The starting design was a helical minibinder of 92 residues, set against a DUF5050 domain-containing protein from a Bacillus species. All structures and effects here come from a prediction model and may not match real binding.

Target: MSYFQTIRGVDAENLYYIDENEHLYQVNKQNGNETRITDQKFSSIHVDENWIYYLNSGDNYHLYKMKKNGEDNQLLVKQEISDIHLLDNWIYSKIDGNQDIYRVKTDGTENRLFSKHI

Starting design: SKEEAAEEATELMEKALRKLLGKFGIDAEDEVEEVKELFKEALESEYADEILEEIREVIEEHVGDRISIFDFAQLLLKFKLIVAQFKYYFGN

The predicted pose of the binder on its target:
């Protein structure tokens, strides 16, 4: 019925979805044009004004960021991460099988344990 | 009015979010303000009932006796994505 794509990210200009092959598509809100800005593989995505933060399923689910045009792809945390969320200038993360919460700044600094889950 | 009801619901949601922020000791004021504005816009739209039902389902799935900072962040993102999805597929 619906040819929907589940939206995985949104910013002022674009919507984002990840296809069945783990590729990211950027959809322009005004005209509906879809662009595949990179060949990297994504298991999750979070965006702020200038960056896309993601778990790179092609590189052991390490945490990366890149520009909205696919350039300047940077490794932030070399650690297998199961899920992330962005709040303010922090990226909160969990590791599979561990309920502790870690966080790192969006520039990759101050990666450390944030809280133990009780 | 619809606008008055939306404003009241938005203020209640904001108060709840700020209480959770205080519990976690984090500074996420910009994120709360963004979600607050999106929530108000959603409640003033012709799709308000559908959006509220989706949000209610997300809350029921994620809110228990103890909610972590991670769960809170996930709720914020899901609210934002639900609003974006309805506006794109059903809005003008």
């Amino acid at each position: 019925m619906s040819y929907f794509q589940t939206i995985r990210g949104v910013d002022a200009e674009n919507l984002y979805y990840i296809d069945e092959n783990e590729h990211l598509y950027q959809v322009n809100k005004q005209n509906g044009n879809e662009t595949r800005i990179t060949d990297q593989k994504f298991s999750s995505i979070h965006v702020d004004e200038n960056w896309i933060y993601y778990l790179n399923s092609g590189d052991n689910y390490h945490l990366y960021k890149m520009k909205k045009n696919g350039e300047d792809n940077q490794l932030l945390v070399k650690q297998e991460i199961s899920d992330i969320h962005l709040l303010d200038n922090w990226i909160y993360s969990k590791i599979d099988g561990n309920q502790d919460i870690y966080r790192v700044k969006t520039d990759g600094t101050e990666n450390r344990l944030f809280s133990k889950h009780i | 009015s619809k606008e008055e009801a939306a404003e009241e619901a938005t203020e209640l949601m904001e108060k709840a979010l700020r209480k959770l922020l205080g519990k976690f000791g984090i500074d996420a004021e910009d994120e709360v303000e963004e979600v607050k504005e999106l929530f108000k816009e959603a409640l003033e739209s012709e799709y308000a009932d559908e959006i509220l039902e989706e949000i209610r389902e997300v809350i029921e799935e994620h809110v228990g006796d103890r909610i972590s900072i991670f769960d809170f962040a996930q709720l914020l993102l899901k609210f934002k994505l639900i609003v974006a999805q309805f506006k794109y597929y059903f809005g003008n």

The binder laid its fourth helix across the target's strands. At one end, its I69 and F70 covered a patch around target H85, L87, Y92 and I101. Further along, its K80, L81, A84 and Q85 met the target stretch from I7 to V10, and its Y88 reached target L15. To one side, binder D27, D30 and E31 sat near the similarly charged target D88. Each design below was made from the best one so far, the template.

## Design 1

D27N/F70W/F86Y was predicted to bind better than the start. Binder N27 removed a negative charge beside target D88, which may have eased repulsion. W70 put a larger ring on the same target patch as before (D83 to H85, Y92 to K94, and I101), while Y86 had no stable contact. Binder Q85 also gained a hydrogen bond to the backbone of target Q5, though a few packing contacts disappeared elsewhere. No single mutation could be credited, and all three entered the template.

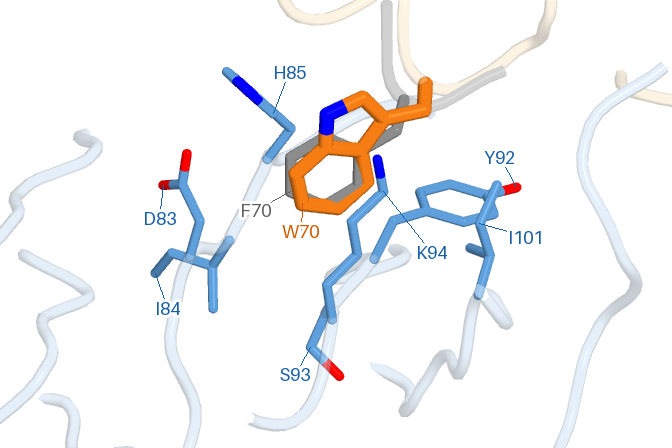
F70W by target H85, Y92, K94 and I101, with the old side chain gray, the new one orange and the target blue. Here and below, any dashes link polar atoms that lie close in one sampled model; the text counts only contacts that most of the models share.

## Design 2

With I26D/W70F/Y88F, predicted affinity decreased sharply. Binder F70 kept the tryptophan's partners, and F88 added target V27 and G32, so lost packing at these positions was not the explanation. D26 made no lasting contact, but it put an acid back into the loop near target D88, a possible cost. Binder Q85 lost its bond to target Q5.

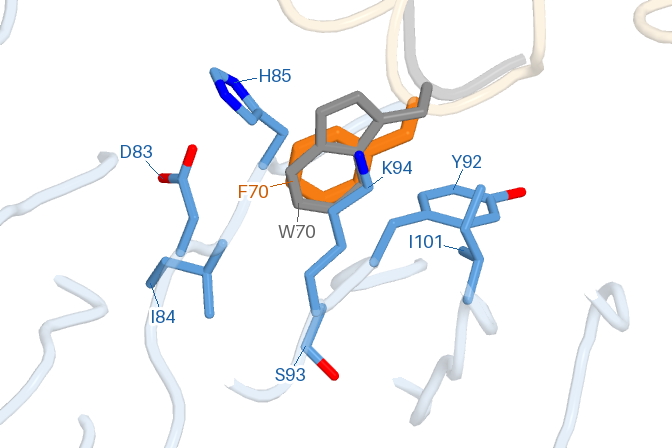
W70F against target H85, Y92, K94 and I101.

## Design 3

I26V/I67V/F90W left predicted affinity essentially unchanged. Binder V26 picked up target L87, while positions 67 and 90 stayed off the interface. These swaps kept their hydrophobic character and seemed tolerated, but the template stayed.

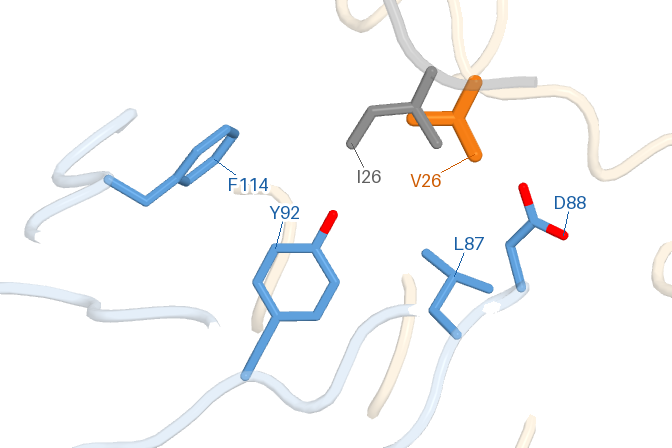
I26V near target L87, D88, Y92 and F114.

## Design 4

I26V/N27Q/R66Y was predicted to bind about as well as the template. Binder V26 again rested on target L87, Q27 only grazed target D88 as the asparagine had, and Y66 found no partner. Either neutral amide appeared acceptable at 27.

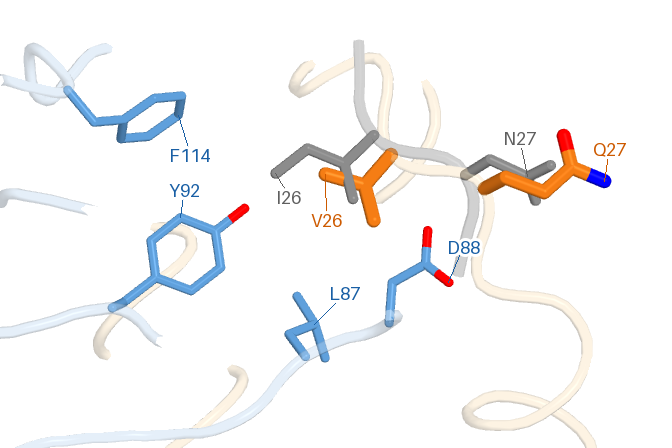
I26V and N27Q near target L87 and D88.

## Design 5

For R66E/W70F/L77Y, predicted affinity held roughly level. Binder Y77 kept target H46 and hydrogen-bonded to the backbone of target R8 and I45, and E66 touched target I118, without a net benefit. F70 covered its usual patch, suggesting that phenylalanine was workable and was not the sole cause of the drop in design 2.

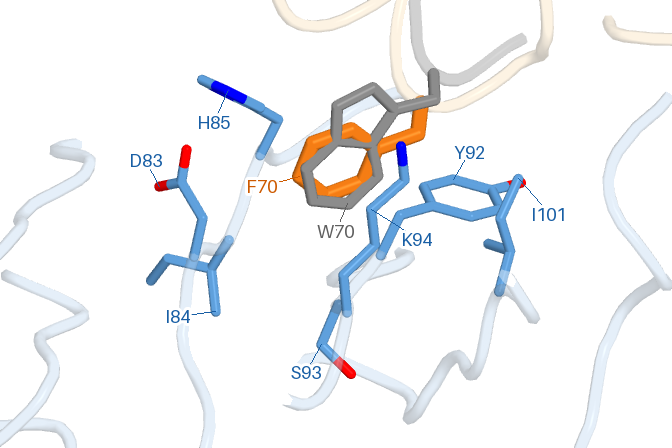
W70F over target D83 to H85 and Y92 to K94.

## Design 6

F24R/L81V/F90R was predicted to bind worse. Binder L81 had spanned target I7, R8 and G9, whereas the shorter valine reached only I7. Neither arginine engaged the target, but replacing phenylalanines with charges might have disturbed the binder's own packing.

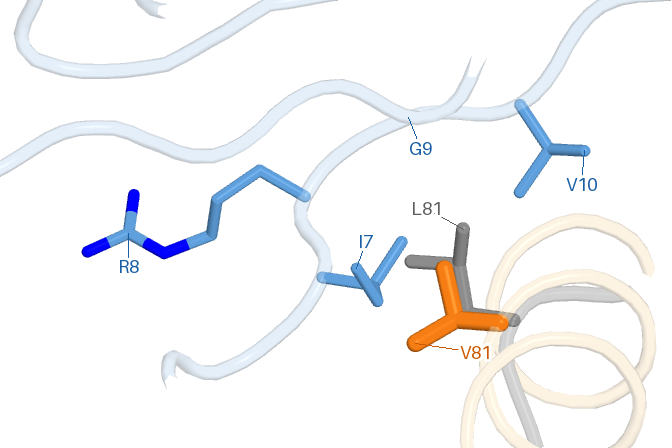
L81V beside target I7, R8, G9 and V10.

## Design 7

Predicted affinity fell steeply with E31D/R66L/K80Y. Binder E31 had packed against target L87 and hydrogen-bonded to the backbone of target D88, and aspartate, one carbon shorter, did neither. Y80 lost the lysine's contact with target V10, and L66 touched nothing consistently. Binder I69 also came off target L87, Y92 and F114, so the losses spread beyond the mutations.

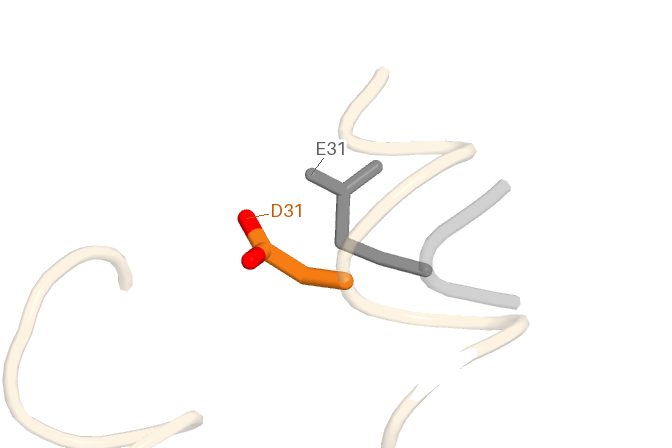
E31D, with the old binder laid onto the new pose and no target residue close enough to draw.

## Design 8

R66M/A73H/Y88L was predicted to bind much worse, and the model could not place it reliably. In the template, binder A73 sat against target H85, where a histidine might not fit, and Y88 lay on target L15 and K29, which leucine might cover less well. Position 66 had been off the interface.

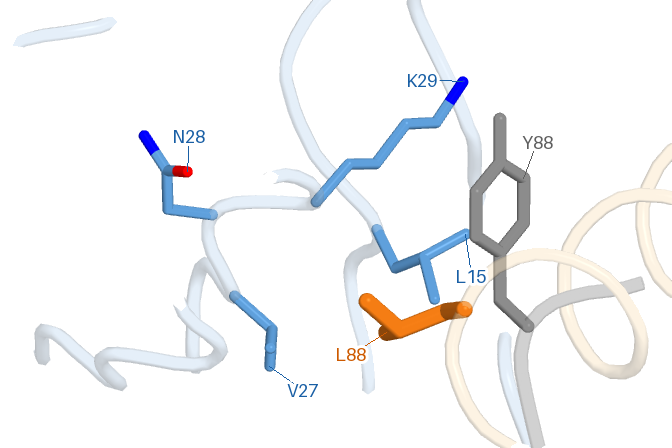
Y88L near target L15, V27, N28 and K29.

## Design 9

A28G/W70R/Y88F brought a large decrease in predicted affinity and left the binding mode uncertain. Arginine at binder 70 traded a broad aromatic face for a positive charge near target K94, a plausible mismatch. Binder A28 had only brushed target L87. Y88F had also featured in design 2, so the missing hydroxyl could not be ruled out as a cause.

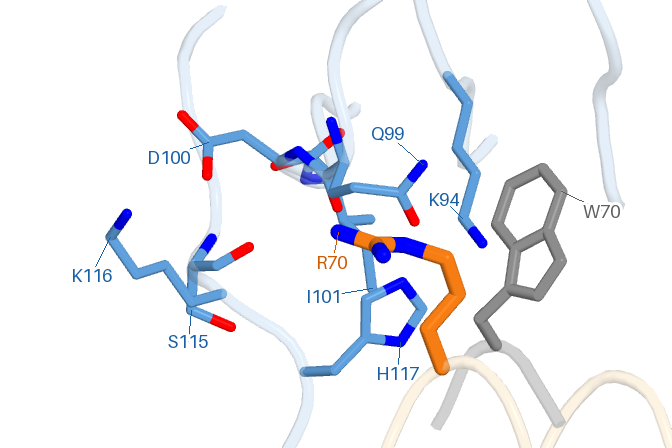
W70R, with the variant laid onto the template's pose, near target K94, D100, I101 and K116.

## Design 10

I67T/W70Y/L76R was predicted to bind far worse, again without a trustworthy pose. Binder L76 had lightly touched the hydrophobic target L87, an awkward neighbor for arginine. Y70 added a hydroxyl at the main patch, and T67 made a noncontacting position polar. Their effects could not be separated.

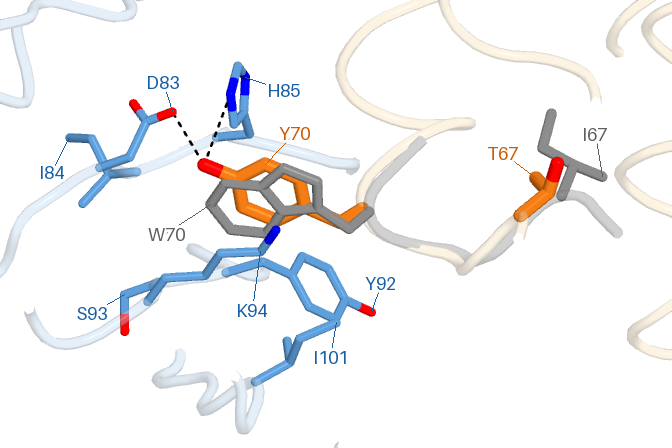
W70Y and I67T, with target H85, Y92, K94 and I101.

## Design 11

With N27E/K80I/Y89W, predicted affinity dropped heavily, and no convincing placement emerged. Binder E27 restored a negative charge near target D88, and I80 replaced the long lysine that had reached target V10. W89 added bulk where tyrosine had skimmed target Y3, Q5 and I7. Any of these might have contributed.

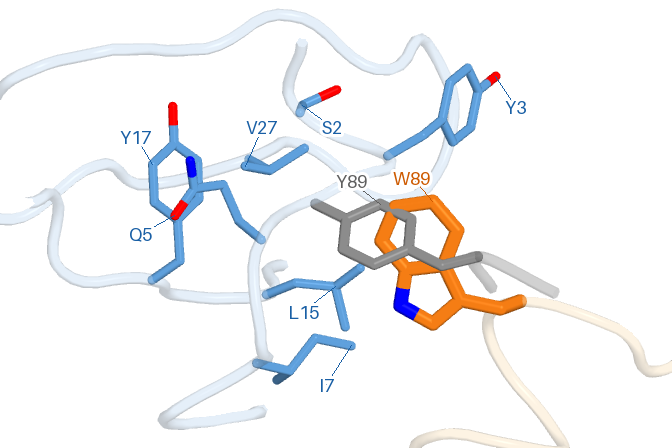
Y89W, with the variant laid onto the template's pose, near target Y3, Q5 and I7.

## Design 12

T10I/L77N/Q85E was predicted to bind much better. Binder Q85 had hydrogen-bonded to the backbone of target Q5 and I7. Glutamate, whose side chain can accept but not donate such bonds, instead bonded to target T6 and packed on F4 and I7. N77 kept target H46, and I10 had no stable contact.

The pose shifted, and binder A73 left target H85, but the binder's S1, E4 and A5 now engaged target Y3. This added grip on the target's N-terminal segment probably mattered, though no mutation was isolated. All three were carried into the new template.

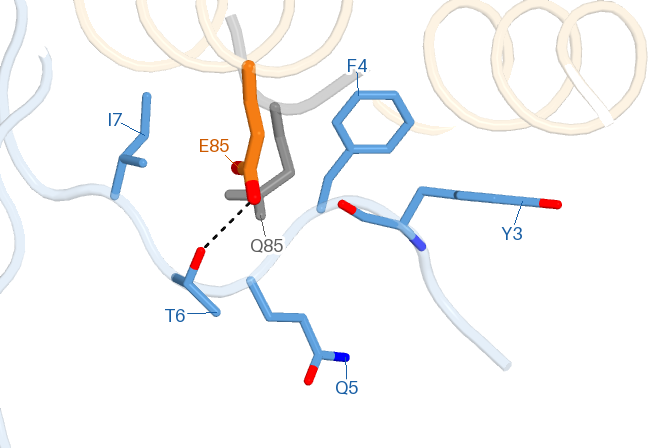
Q85E beside target Y3, F4, Q5, T6 and I7.

## Design 13

Against that template, E8K/A73N/L81I was predicted to bind far worse. Binder E8 had hydrogen-bonded to target S2 and the Y3 backbone, while lysine kept only packing on F4, perhaps because it cannot accept those bonds. I81 lost target V10, although N73 added target H85. The salt bridge from binder R56 to target D88 also disappeared.

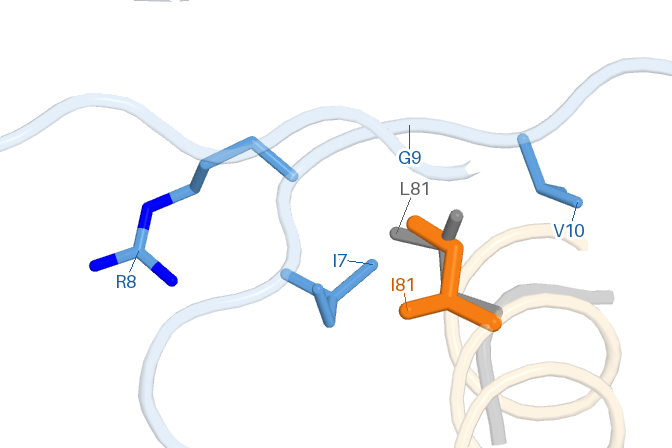
L81I along target I7, R8, G9 and V10.

## Design 14

Predicted affinity decreased greatly for A5L/K80R/Y88H. Binder A5 had nestled against target Y3. Leucine lost that contact, and binder S1, E4 and E8 lost hydrogen bonds to the same segment, suggesting little room for bulk. R80 barely reached target V10, and the smaller H88 kept target L15 but gave up V27 and K29.

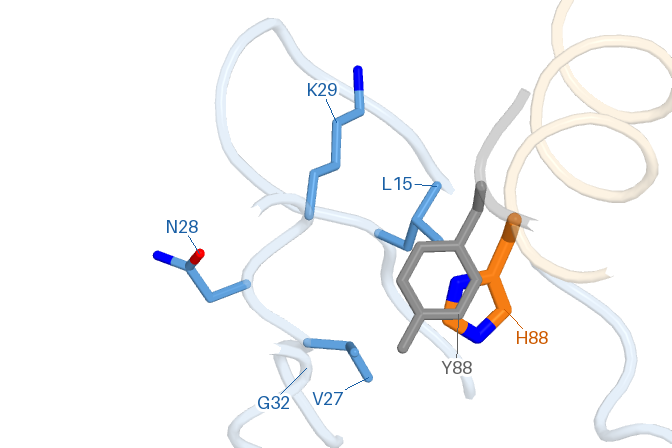
Y88H near target L15, V27 and K29.

## Design 15

E4R/W70Y/Y89H was predicted to bind considerably worse. Binder R4 lost the glutamate's hydrogen bond and packing with target Y3, and Y70 no longer covered target D83 and I84. H89 gained target I7, but the pose moved and more first-helix contacts fell away. Both ends of the interface seemed to suffer.

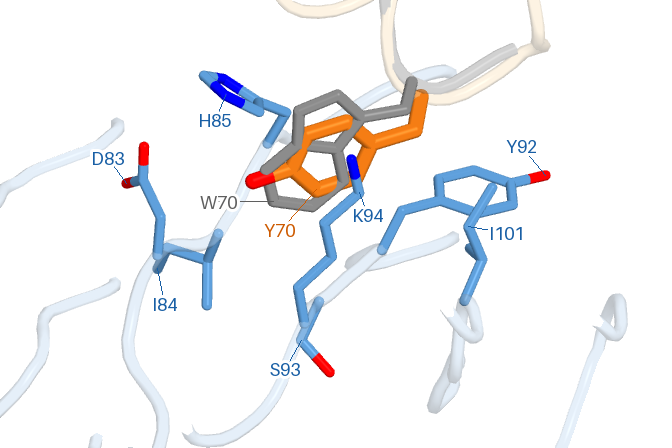
W70Y among target D83, I84, H85, Y92 and I101.

## Design 16

S1L/L12M/L81K caused a major fall in predicted affinity. Binder L1 lost the backbone hydrogen bond to target Y3, and M12 came off target F4. K81 bonded to the backbone of target R8 but abandoned I7, G9 and V10, suggesting a polar bond was a poor substitute for leucine's coverage. The pose shifted, with further losses at target S2 and Y3.

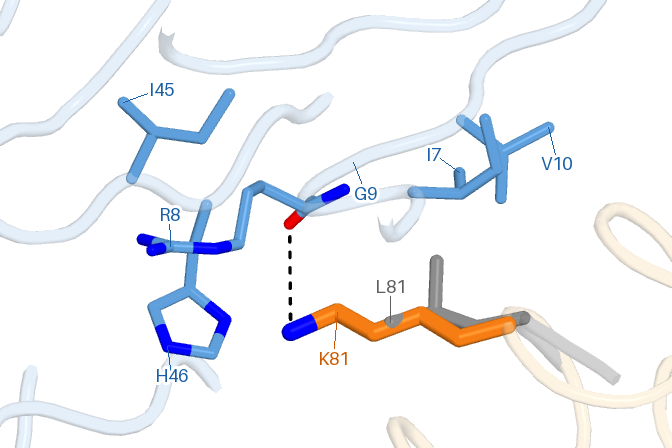
L81K near target I7 to V10, I45 and H46.

## Design 17

W70Q/A73I/E85F was predicted to bind much worse, with no dependable pose. Binder Q70 removed the ring from the main patch, I73 added bulk beside target L87, and F85 could not form the glutamate's hydrogen bond to target T6. Each was a plausible cause.

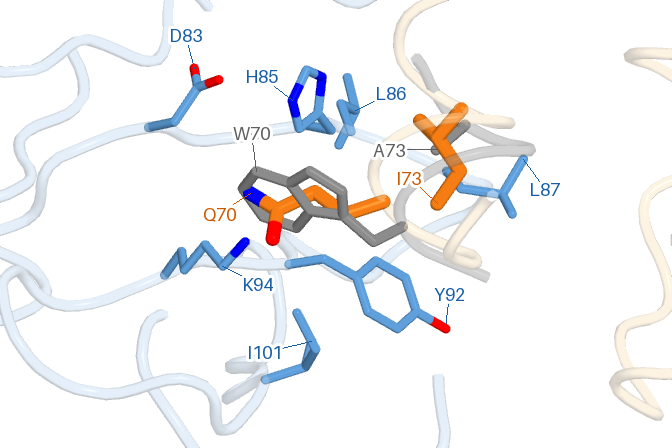
W70Q and A73I near target H85, L87, Y92 and I101.

## What the predictions favored

Design 12 was the best overall, carrying T10I/D27N/F70W/L77N/Q85E/F86Y. It was predicted to bind far better than the start, with a confidently modelled interface.

Final design: SKEEAAEEAIELMEKALRKLLGKFGINAEDEVEEVKELFKEALESEYADEILEEIREVIEEHVGDRISIWDFAQLLNKFKLIVAEYKYYFGN

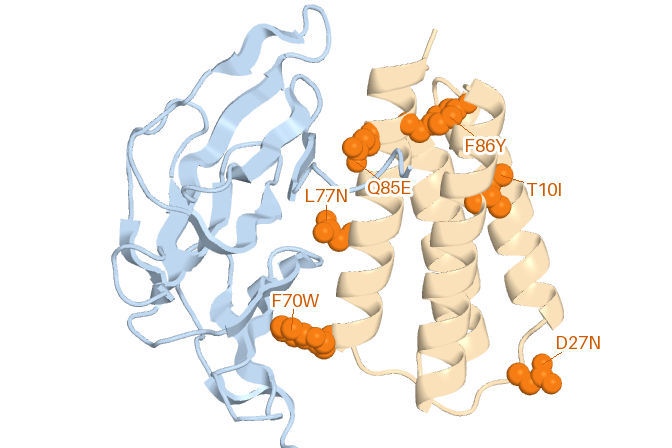
The whole final complex, with the target pale blue, the binder pale orange and side chains that differ from the start as orange spheres.

On the binder's fourth helix, the predictions favored tryptophan or phenylalanine at 70 over target H85, Y92 and I101, with hydrophobic I69 and small A73 by target L87. They also favored K80 and L81 along target I7 to V10, and Y88 on target L15, V27 and K29. Position 77 was more permissive.

The best design also held the target's N-terminal segment from both the first and fourth helices. Binder E4, E8 and E85 supplied hydrogen bonds, small A5 sat against target Y3, and A9, L12, I82 and Y86 surrounded target F4. Near target D88, the predictions favored a neutral amide at binder 27 and the salt bridge from binder R56.

Since mutations always came in groups, the warnings are inferences. The predictions argued against adding acids at binder 26 or 27, shortening E31, reversing the charge at 4 or 8, enlarging 5 or 73, putting tyrosine or a nonaromatic polar residue at 70, and replacing K80, L81 or Y88.